# Reading a minibinder's interface with a helix-turn-helix protein

The target, a helix-turn-helix type 11 domain-containing protein from Nostocales: MNYINQIILEQLRSGGKTAGELKDTLECSYSVLDKALRELIEASEIEPGWSNDDCPVRIYKLKRKQGAIPFWMNQ

The starting design, an 80-residue minibinder: SLADELERKFRESRRIEGKDPKKSNRLLFSVLRVLEESSEELMYEPGGVSMMRESGAYSKSETHRAIVKLVDKYLNKFKN

Folding the sequences together gives this model.
Amino acid sequence: MNYINQIILEQLRSGGKTAGELKDTLECSYSVLDKALRELIEASEIEPGWSNDDCPVRIYKLKRKQGAIPFWMNQ
Amino acid sequence: SLADELERKFRESRRIEGKDPKKSNRLLFSVLRVLEESSEELMYEPGGVSMMRESGAYSKSETHRAIVKLVDKYLNKFKN
Repeated sequence: MNYINQIILEQLRSGGKTAGELKDTLECSYSVLDKALRELIEASEIEPGWSNDDCPVRIYKLKRKQGAIPFWMNQ
Repeated sequence: SLADELERKFRESRRIEGKDPKKSNRLLFSVLRVLEESSEELMYEPGGVSMMRESGAYSKSETHRAIVKLVDKYLNKFKN
């Protein structure tokens, strides 16, 4: 796992973030960030979404893994 | 049918854009969200549009037009 992808995952532990918010932390180009985000989506580590308001801004979140559901629902 | 419902929402979104921009945008994105669930290929293009907006390369109106074009494109693919 490369450094950029690991930093993205760590940043998303606190909640969903836009590409701009992630870029500010990473100090990388949008091109490098786009590639990293696509890799993480393909690996099922993150999922893209939209902001909770009517704003057309893409928000990225950690993907809920099946094992992350409460144990009583999985039993 | 789902395809008929998505088409109706998209048409309504286009019809009311000048009168009720907030509702128009909500309809547009509700259609897009459903279309994104039907294909991995459709998950990537809106991200690029959003990055163009965040970087300042697209104005709000340019971003909106790009999203409308994507929904139109994806809706046609969904129906086929």

The site spans target strands carrying W50 and R58, a loop carrying P56 and V57, and neighbouring helices. Binder helix 2 covers W50, while helix 3 runs past R58 and meets target helix residues including A19, Y30 and I41. All structures and binding effects here are computed predictions, not measurements.

## 1. E36M and E54M

What happens when glutamates in binder helices 2 and 3 both become methionine?

The variant is predicted to bind far worse than the start and cannot be placed reliably. Binder E36 forms a salt bridge with target R58, and binder E54 hydrogen-bonds to target T18 and the backbone of A19 and G20. Methionine suits neither polar role, so either swap could be responsible.

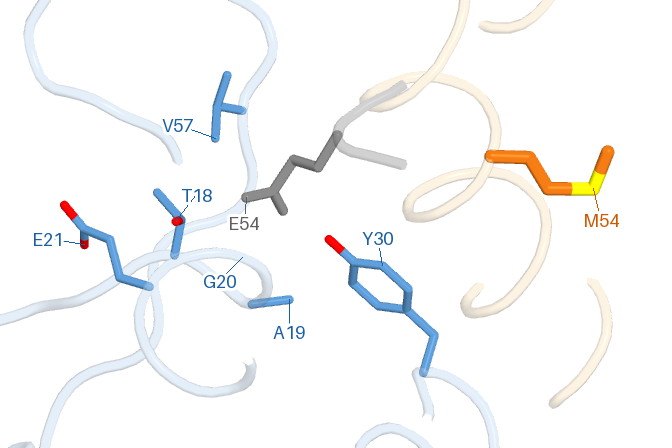
E54M is laid onto the earlier pose, with the old side chain gray, the new one orange, and target residues including T18, A19 and G20 blue. In every panel, a dashed line is a polar contact in that particular model; the text goes by what most predictions agree on, which may be fewer bonds.

## 2. K22T and G48K

How does the design fare with K22T in helix 2 and G48K in helix 3?

Computed binding goes up, making this the best design so far. The contacts do not explain why: binder position 22 only grazes target D54 with either side chain, and the new K48 sits near target R38, another positive charge. Both swaps carry forward.

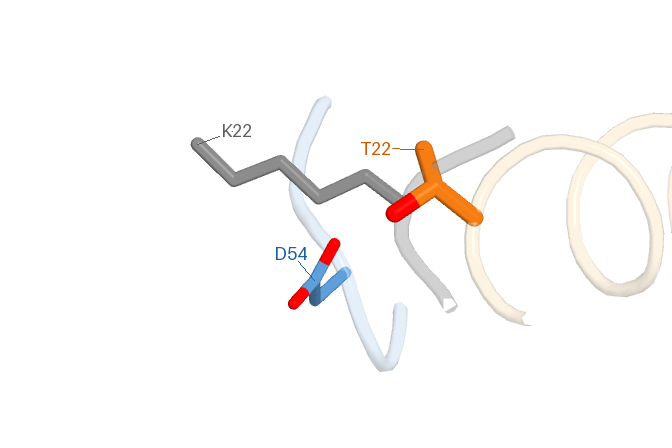
K22T is shown beside target D54.

## 3. R33F, E36K and S55N

What follows from R33F and E36K in helix 2, with S55N in helix 3?

The modelled interaction gets much weaker, leaving no dependable pose. In the best design so far, binder R33 rests on target W50, S55 meets target Y30, and E36 bonds to target W50 and R58. Reversing the charge beside R58 is a plausible cause, though not an isolated one.

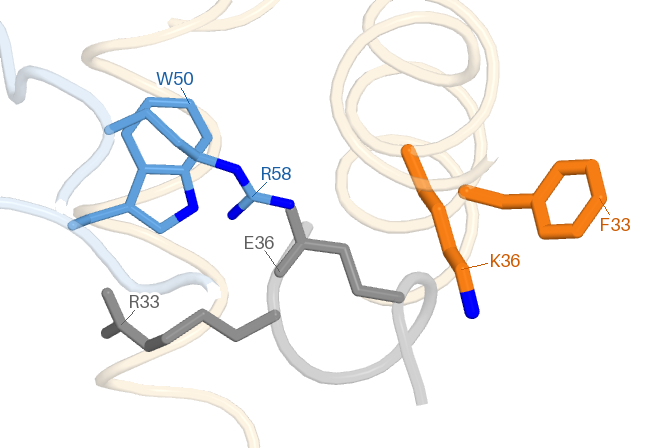
R33F and E36K are overlaid on the earlier pose near target W50 and R58.

## 4. L32V, E36D and K48E

What if L32V and E36D shorten two helix 2 side chains while K48E reverses a charge?

These swaps are expected to reduce affinity sharply, and the binder's placement becomes uncertain. Valine may fall short of target W50, which binder L32 touches, and aspartate may reach target R58 less easily. Removing the like charge near target R38 does not rescue the combination.

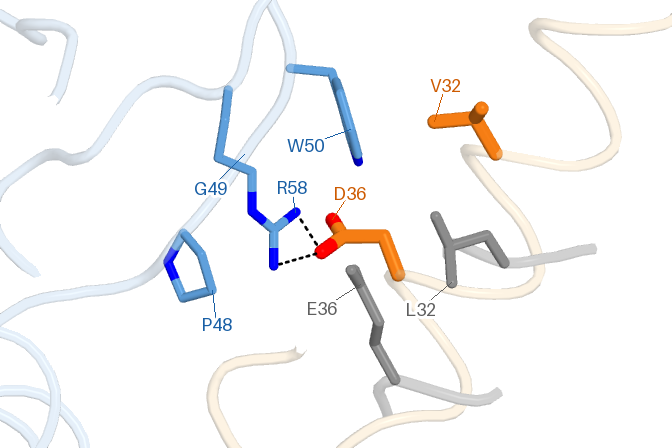
E36D and L32V appear with target P48, G49, W50 and R58.

## 5. L32I, Y44H and R53Q

Does L32I, together with Y44H and R53Q in helix 3, make a difference?

Computed binding goes down. Binder I32 still meets target W50, and position 53 stays peripheral. Binder H44 lies against target R38, I41 and E42 but lacks tyrosine's hydrogen bond to E42, which may contribute to the loss.

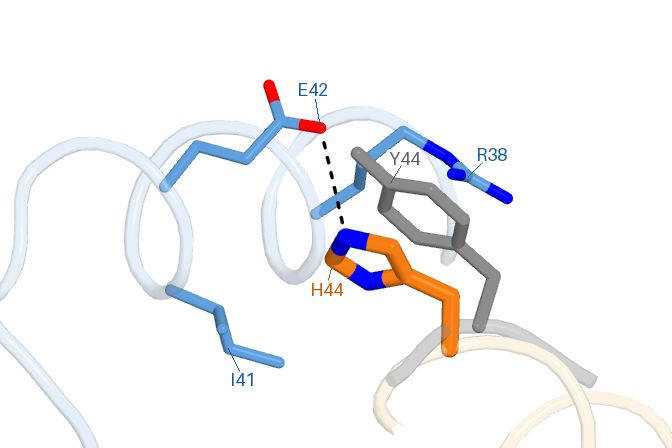
Y44H is shown with target R38, I41 and E42.

## 6. L32F

What does an aromatic ring at binder position 32 do on its own?

L32F is predicted to bind worse. Leucine fits against target W50, whereas the phenylalanine variant has no trustworthy pose. A larger, rigid ring may be harder to accommodate there.

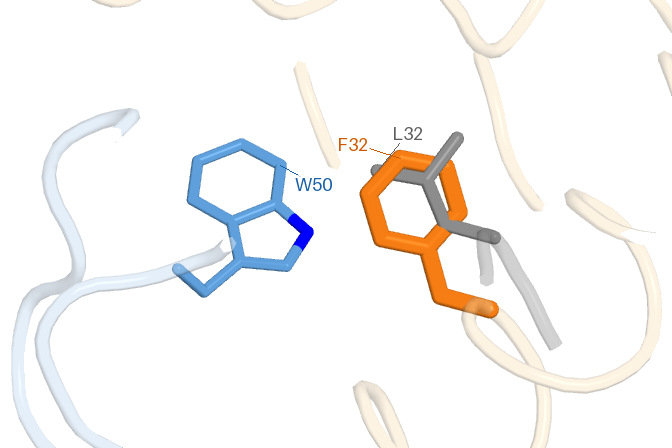
L32F appears beside target W50.

## 7. F29W, E36D and I67N

How do F29W and E36D in helix 2 combine with I67N in helix 4?

The modelled interaction gets weaker. Binder W29 still covers target W50 and P56, and D36 keeps the bonds to target W50 and R58. However, W50 loses its contact with binder L32 and its light touch from position 67, suggesting a poorer fit around its ring.

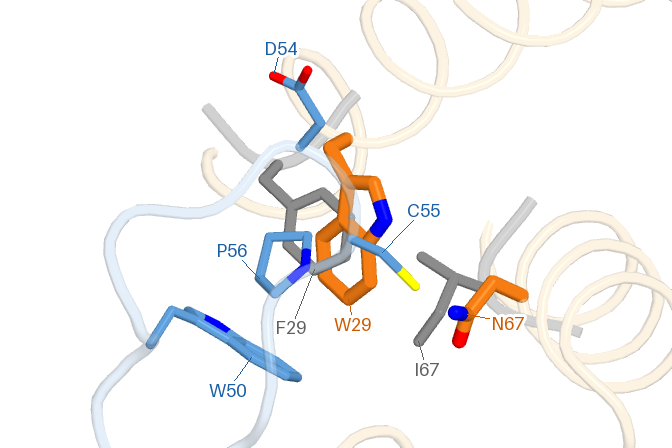
F29W and I67N are drawn with target W50, D54, C55 and P56.

## 8. T63Y

What happens when T63 in binder helix 4 becomes tyrosine?

This swap is expected to enhance affinity greatly and joins the best design so far. Threonine makes no lasting contact, but tyrosine lies against target C55 and hydrogen-bonds to the backbone of P56. Its long, hydroxyl-tipped side chain apparently lets helix 4 grip the loop. Binder P46 also gains contact with target R58.

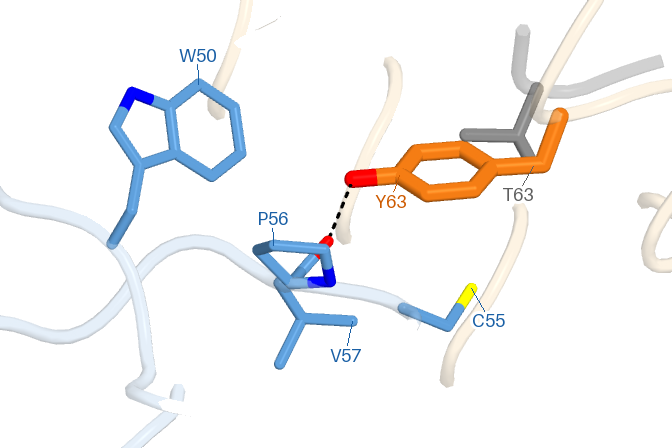
T63Y is shown with target W50, C55, P56 and V57.

## 9. E54T

How does threonine compare with glutamate at binder position 54?

Computed binding falls steeply. Threonine still touches target V57 but loses the hydrogen bonds to T18, A19 and G20, probably because it is shorter. Exposed backbone amides at the start of a helix often welcome a carboxylate. Binder M51 and S55 also lose contact with target D34 and Y30 respectively, and new backbone bonds elsewhere do not compensate.

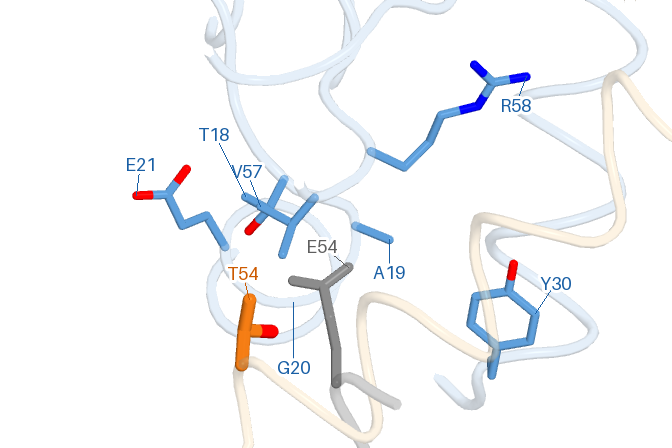
E54T appears with target residues including T18, A19, G20 and V57.

## 10. F29Y and I67D

What comes of making two binder positions more polar with F29Y and I67D?

The variant is predicted to bind much worse, with no reliable placement. Binder F29 covers target W50 and P56, and binder I67 brushes W50. A hydroxyl or a charge may be costly to bury in this nonpolar patch.

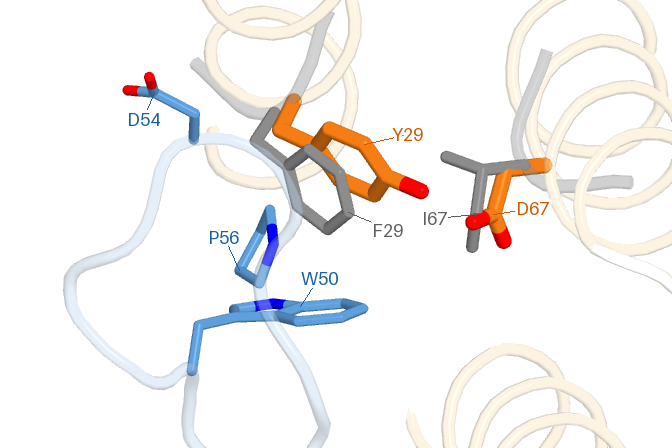
F29Y and I67D are drawn near target W50, D54 and P56.

## 11. S38Y and E54T

What if E54T comes with S38Y in helix 2?

The pair is expected to reduce affinity. Binder Y38 and its neighbours pick up contacts with F71 and W72 near the target's C-terminus. These apparently cannot offset the loss of binder E54's hydrogen bonds and of packing against target Y30 and D34.

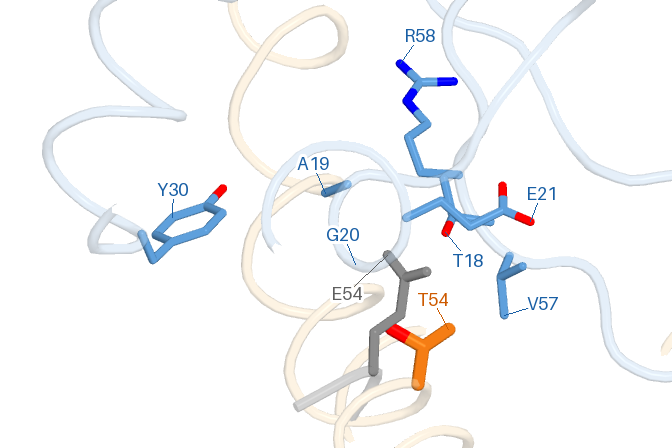
E54T is shown among target T18, A19, G20, Y30 and V57.

## 12. E40K

Does the charge reversal E40K in helix 3 matter?

Computed binding is essentially unchanged, and the swap is not kept. Neither side chain holds a contact with the target, which probably explains the tolerance.

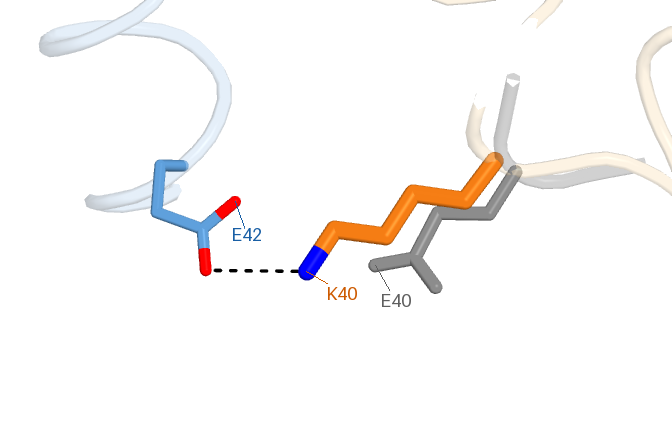
E40K appears with target E42.

## 13. P46A, E54T and H64R

What if E54T comes with P46A in helix 3 and H64R in helix 4?

The modelled interaction gets stronger, and all three swaps enter the best design so far. Binder T54 now touches target T18 and V57 and hydrogen-bonds to the G20 backbone. Binder A46 stays against target W50 but gives up R58, while binder R64 makes no lasting contact. Elsewhere, binder N25 reaches target C55, and binder M51 reaches target L33.

Since E54T alone is unfavourable, its context matters. Replacing proline may let helix 3 settle where threonine can reach, but no variant isolates that effect.

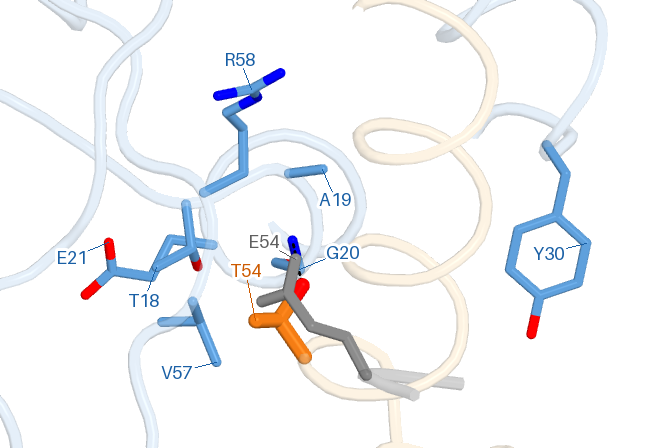
E54T is drawn with target residues including T18, G20 and V57.

## 14. F29Y and L32F

How does the design respond to F29Y and L32F together in helix 2?

It is predicted to bind worse. Binder F32 touches target W50, but binder Y29 trades W50 for target C55 while keeping P56. Binder N25 and M43 lose target C55 and I41 respectively, so the bulkier pair may disturb the surrounding fit.

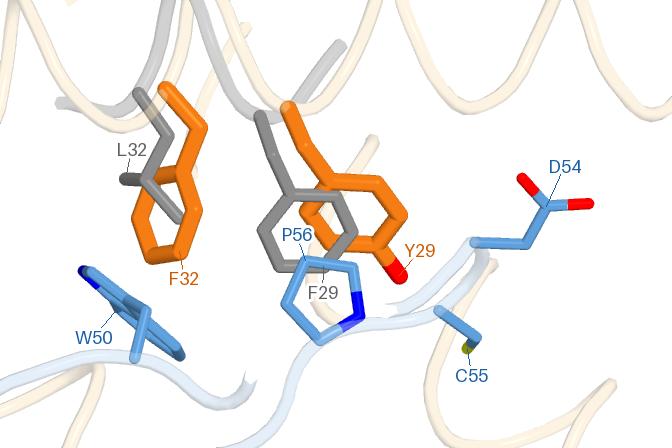
F29Y and L32F appear with target W50, D54, C55 and P56.

## 15. D4E, K48G and R65E

What do D4E, K48G and R65E do, spread across helices 1, 3 and 4?

Computed binding goes down. Of these binder residues, only K48 touches the target, at D34, and glycine removes that contact. Packing against target C55, L33 and T18 also disappears. Glycine may loosen helix 3, although the other swaps could contribute.

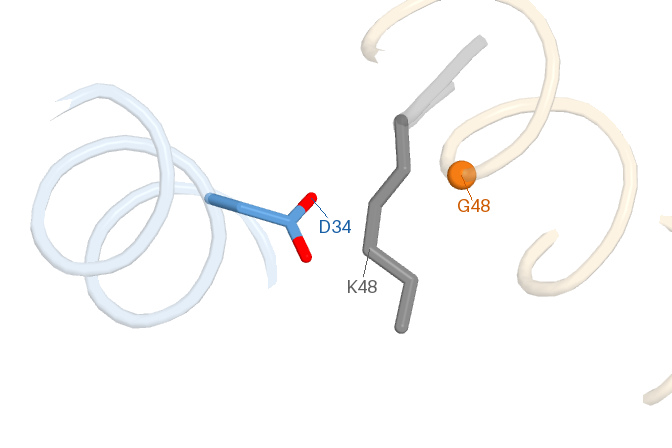
K48G is shown beside target D34.

## 16. E36L and G47Y

What results from E36L in helix 2 with G47Y in helix 3?

The modelled interaction becomes far weaker, and no convincing pose emerges. Leucine cannot reproduce binder E36's polar bonds to target W50 and R58. Binder G47 skims target R58 and Y60, where tyrosine may lack room.

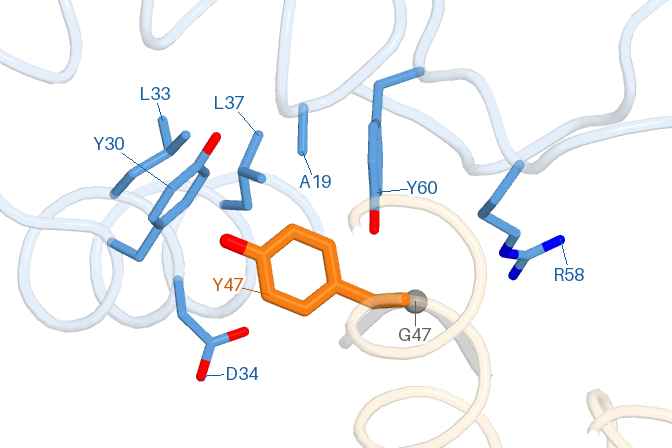
G47Y is drawn with target residues including L33, L37, R58 and Y60.

## 17. R33W

What happens when R33 in binder helix 2 becomes tryptophan?

Predicted affinity stays about the same, so arginine remains. Both side chains lie against target W50, and tryptophan also reaches P56. An added contact need not bring a net benefit.

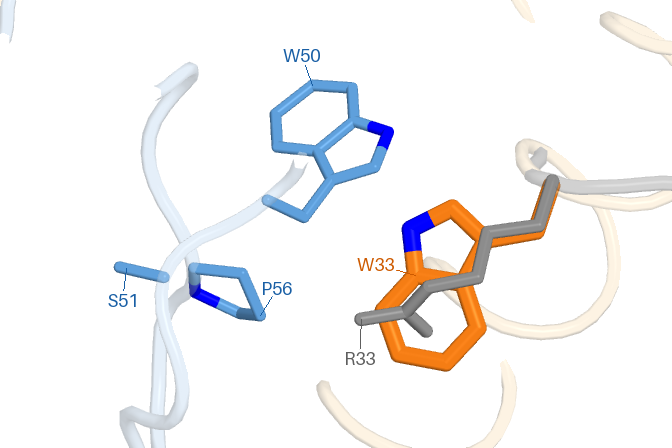
R33W appears with target W50, S51 and P56.

## 18. Y44N and M51L

How do the helix 3 swaps Y44N and M51L fare?

They are expected to reduce affinity. Binder N44 keeps target R38 but loses I41, while binder L51 keeps target A19 and Y30 but loses L33 and D34. Binder S55's hydrogen bond to Y30 also goes. The shorter side chains seem to cover the target helices less well.

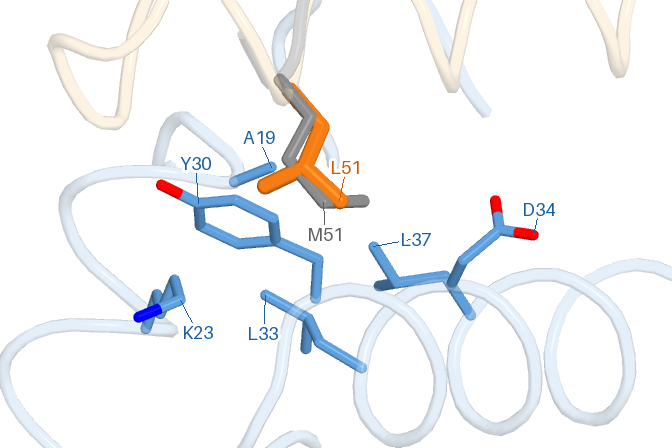
M51L is shown with target residues including A19, Y30, L33 and D34.

## What the predictions favor

The best design overall is variant 13, which carries K22T, P46A, G48K, E54T, T63Y and H64R and is predicted to bind far better than the start.

Its sequence: SLADELERKFRESRRIEGKDPTKSNRLLFSVLRVLEESSEELMYEAGKVSMMRTSGAYSKSEYRRAIVKLVDKYLNKFKN

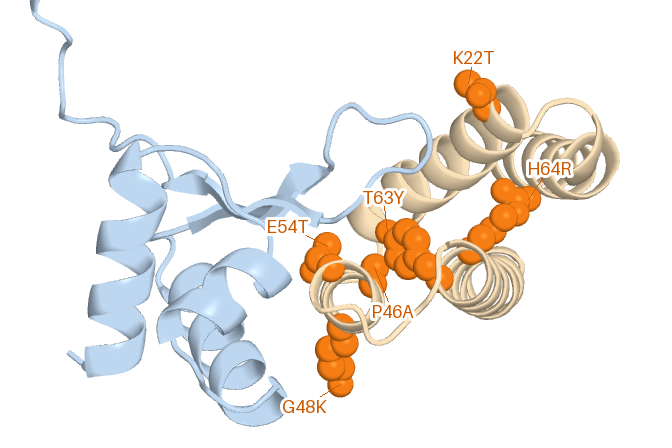
The final complex shows the target in pale blue and the binder in pale orange, with side chains changed from the start as orange spheres.

The predictions favor surrounding target W50 with binder F29, L32 and a long side chain at 33, either arginine or tryptophan. Glutamate at binder position 36 ties together target W50 and R58, and every variant replacing it fares worse, though always alongside other swaps. The clearest single gain is tyrosine at binder position 63, reaching the target's C55–V57 loop.

Along binder helix 3, they favor the reach of Y44 and M51 across the target helices, and lysine at 48. Position 54 appears to need a hydrogen bond to the start of the target helix at A19 and G20, from glutamate or, in the company of P46A and H64R, from threonine. They argue against phenylalanine at binder position 32 and, less certainly because the swaps come in groups, against tyrosine or tryptophan at 29, bulk at 47 and polar side chains at 67.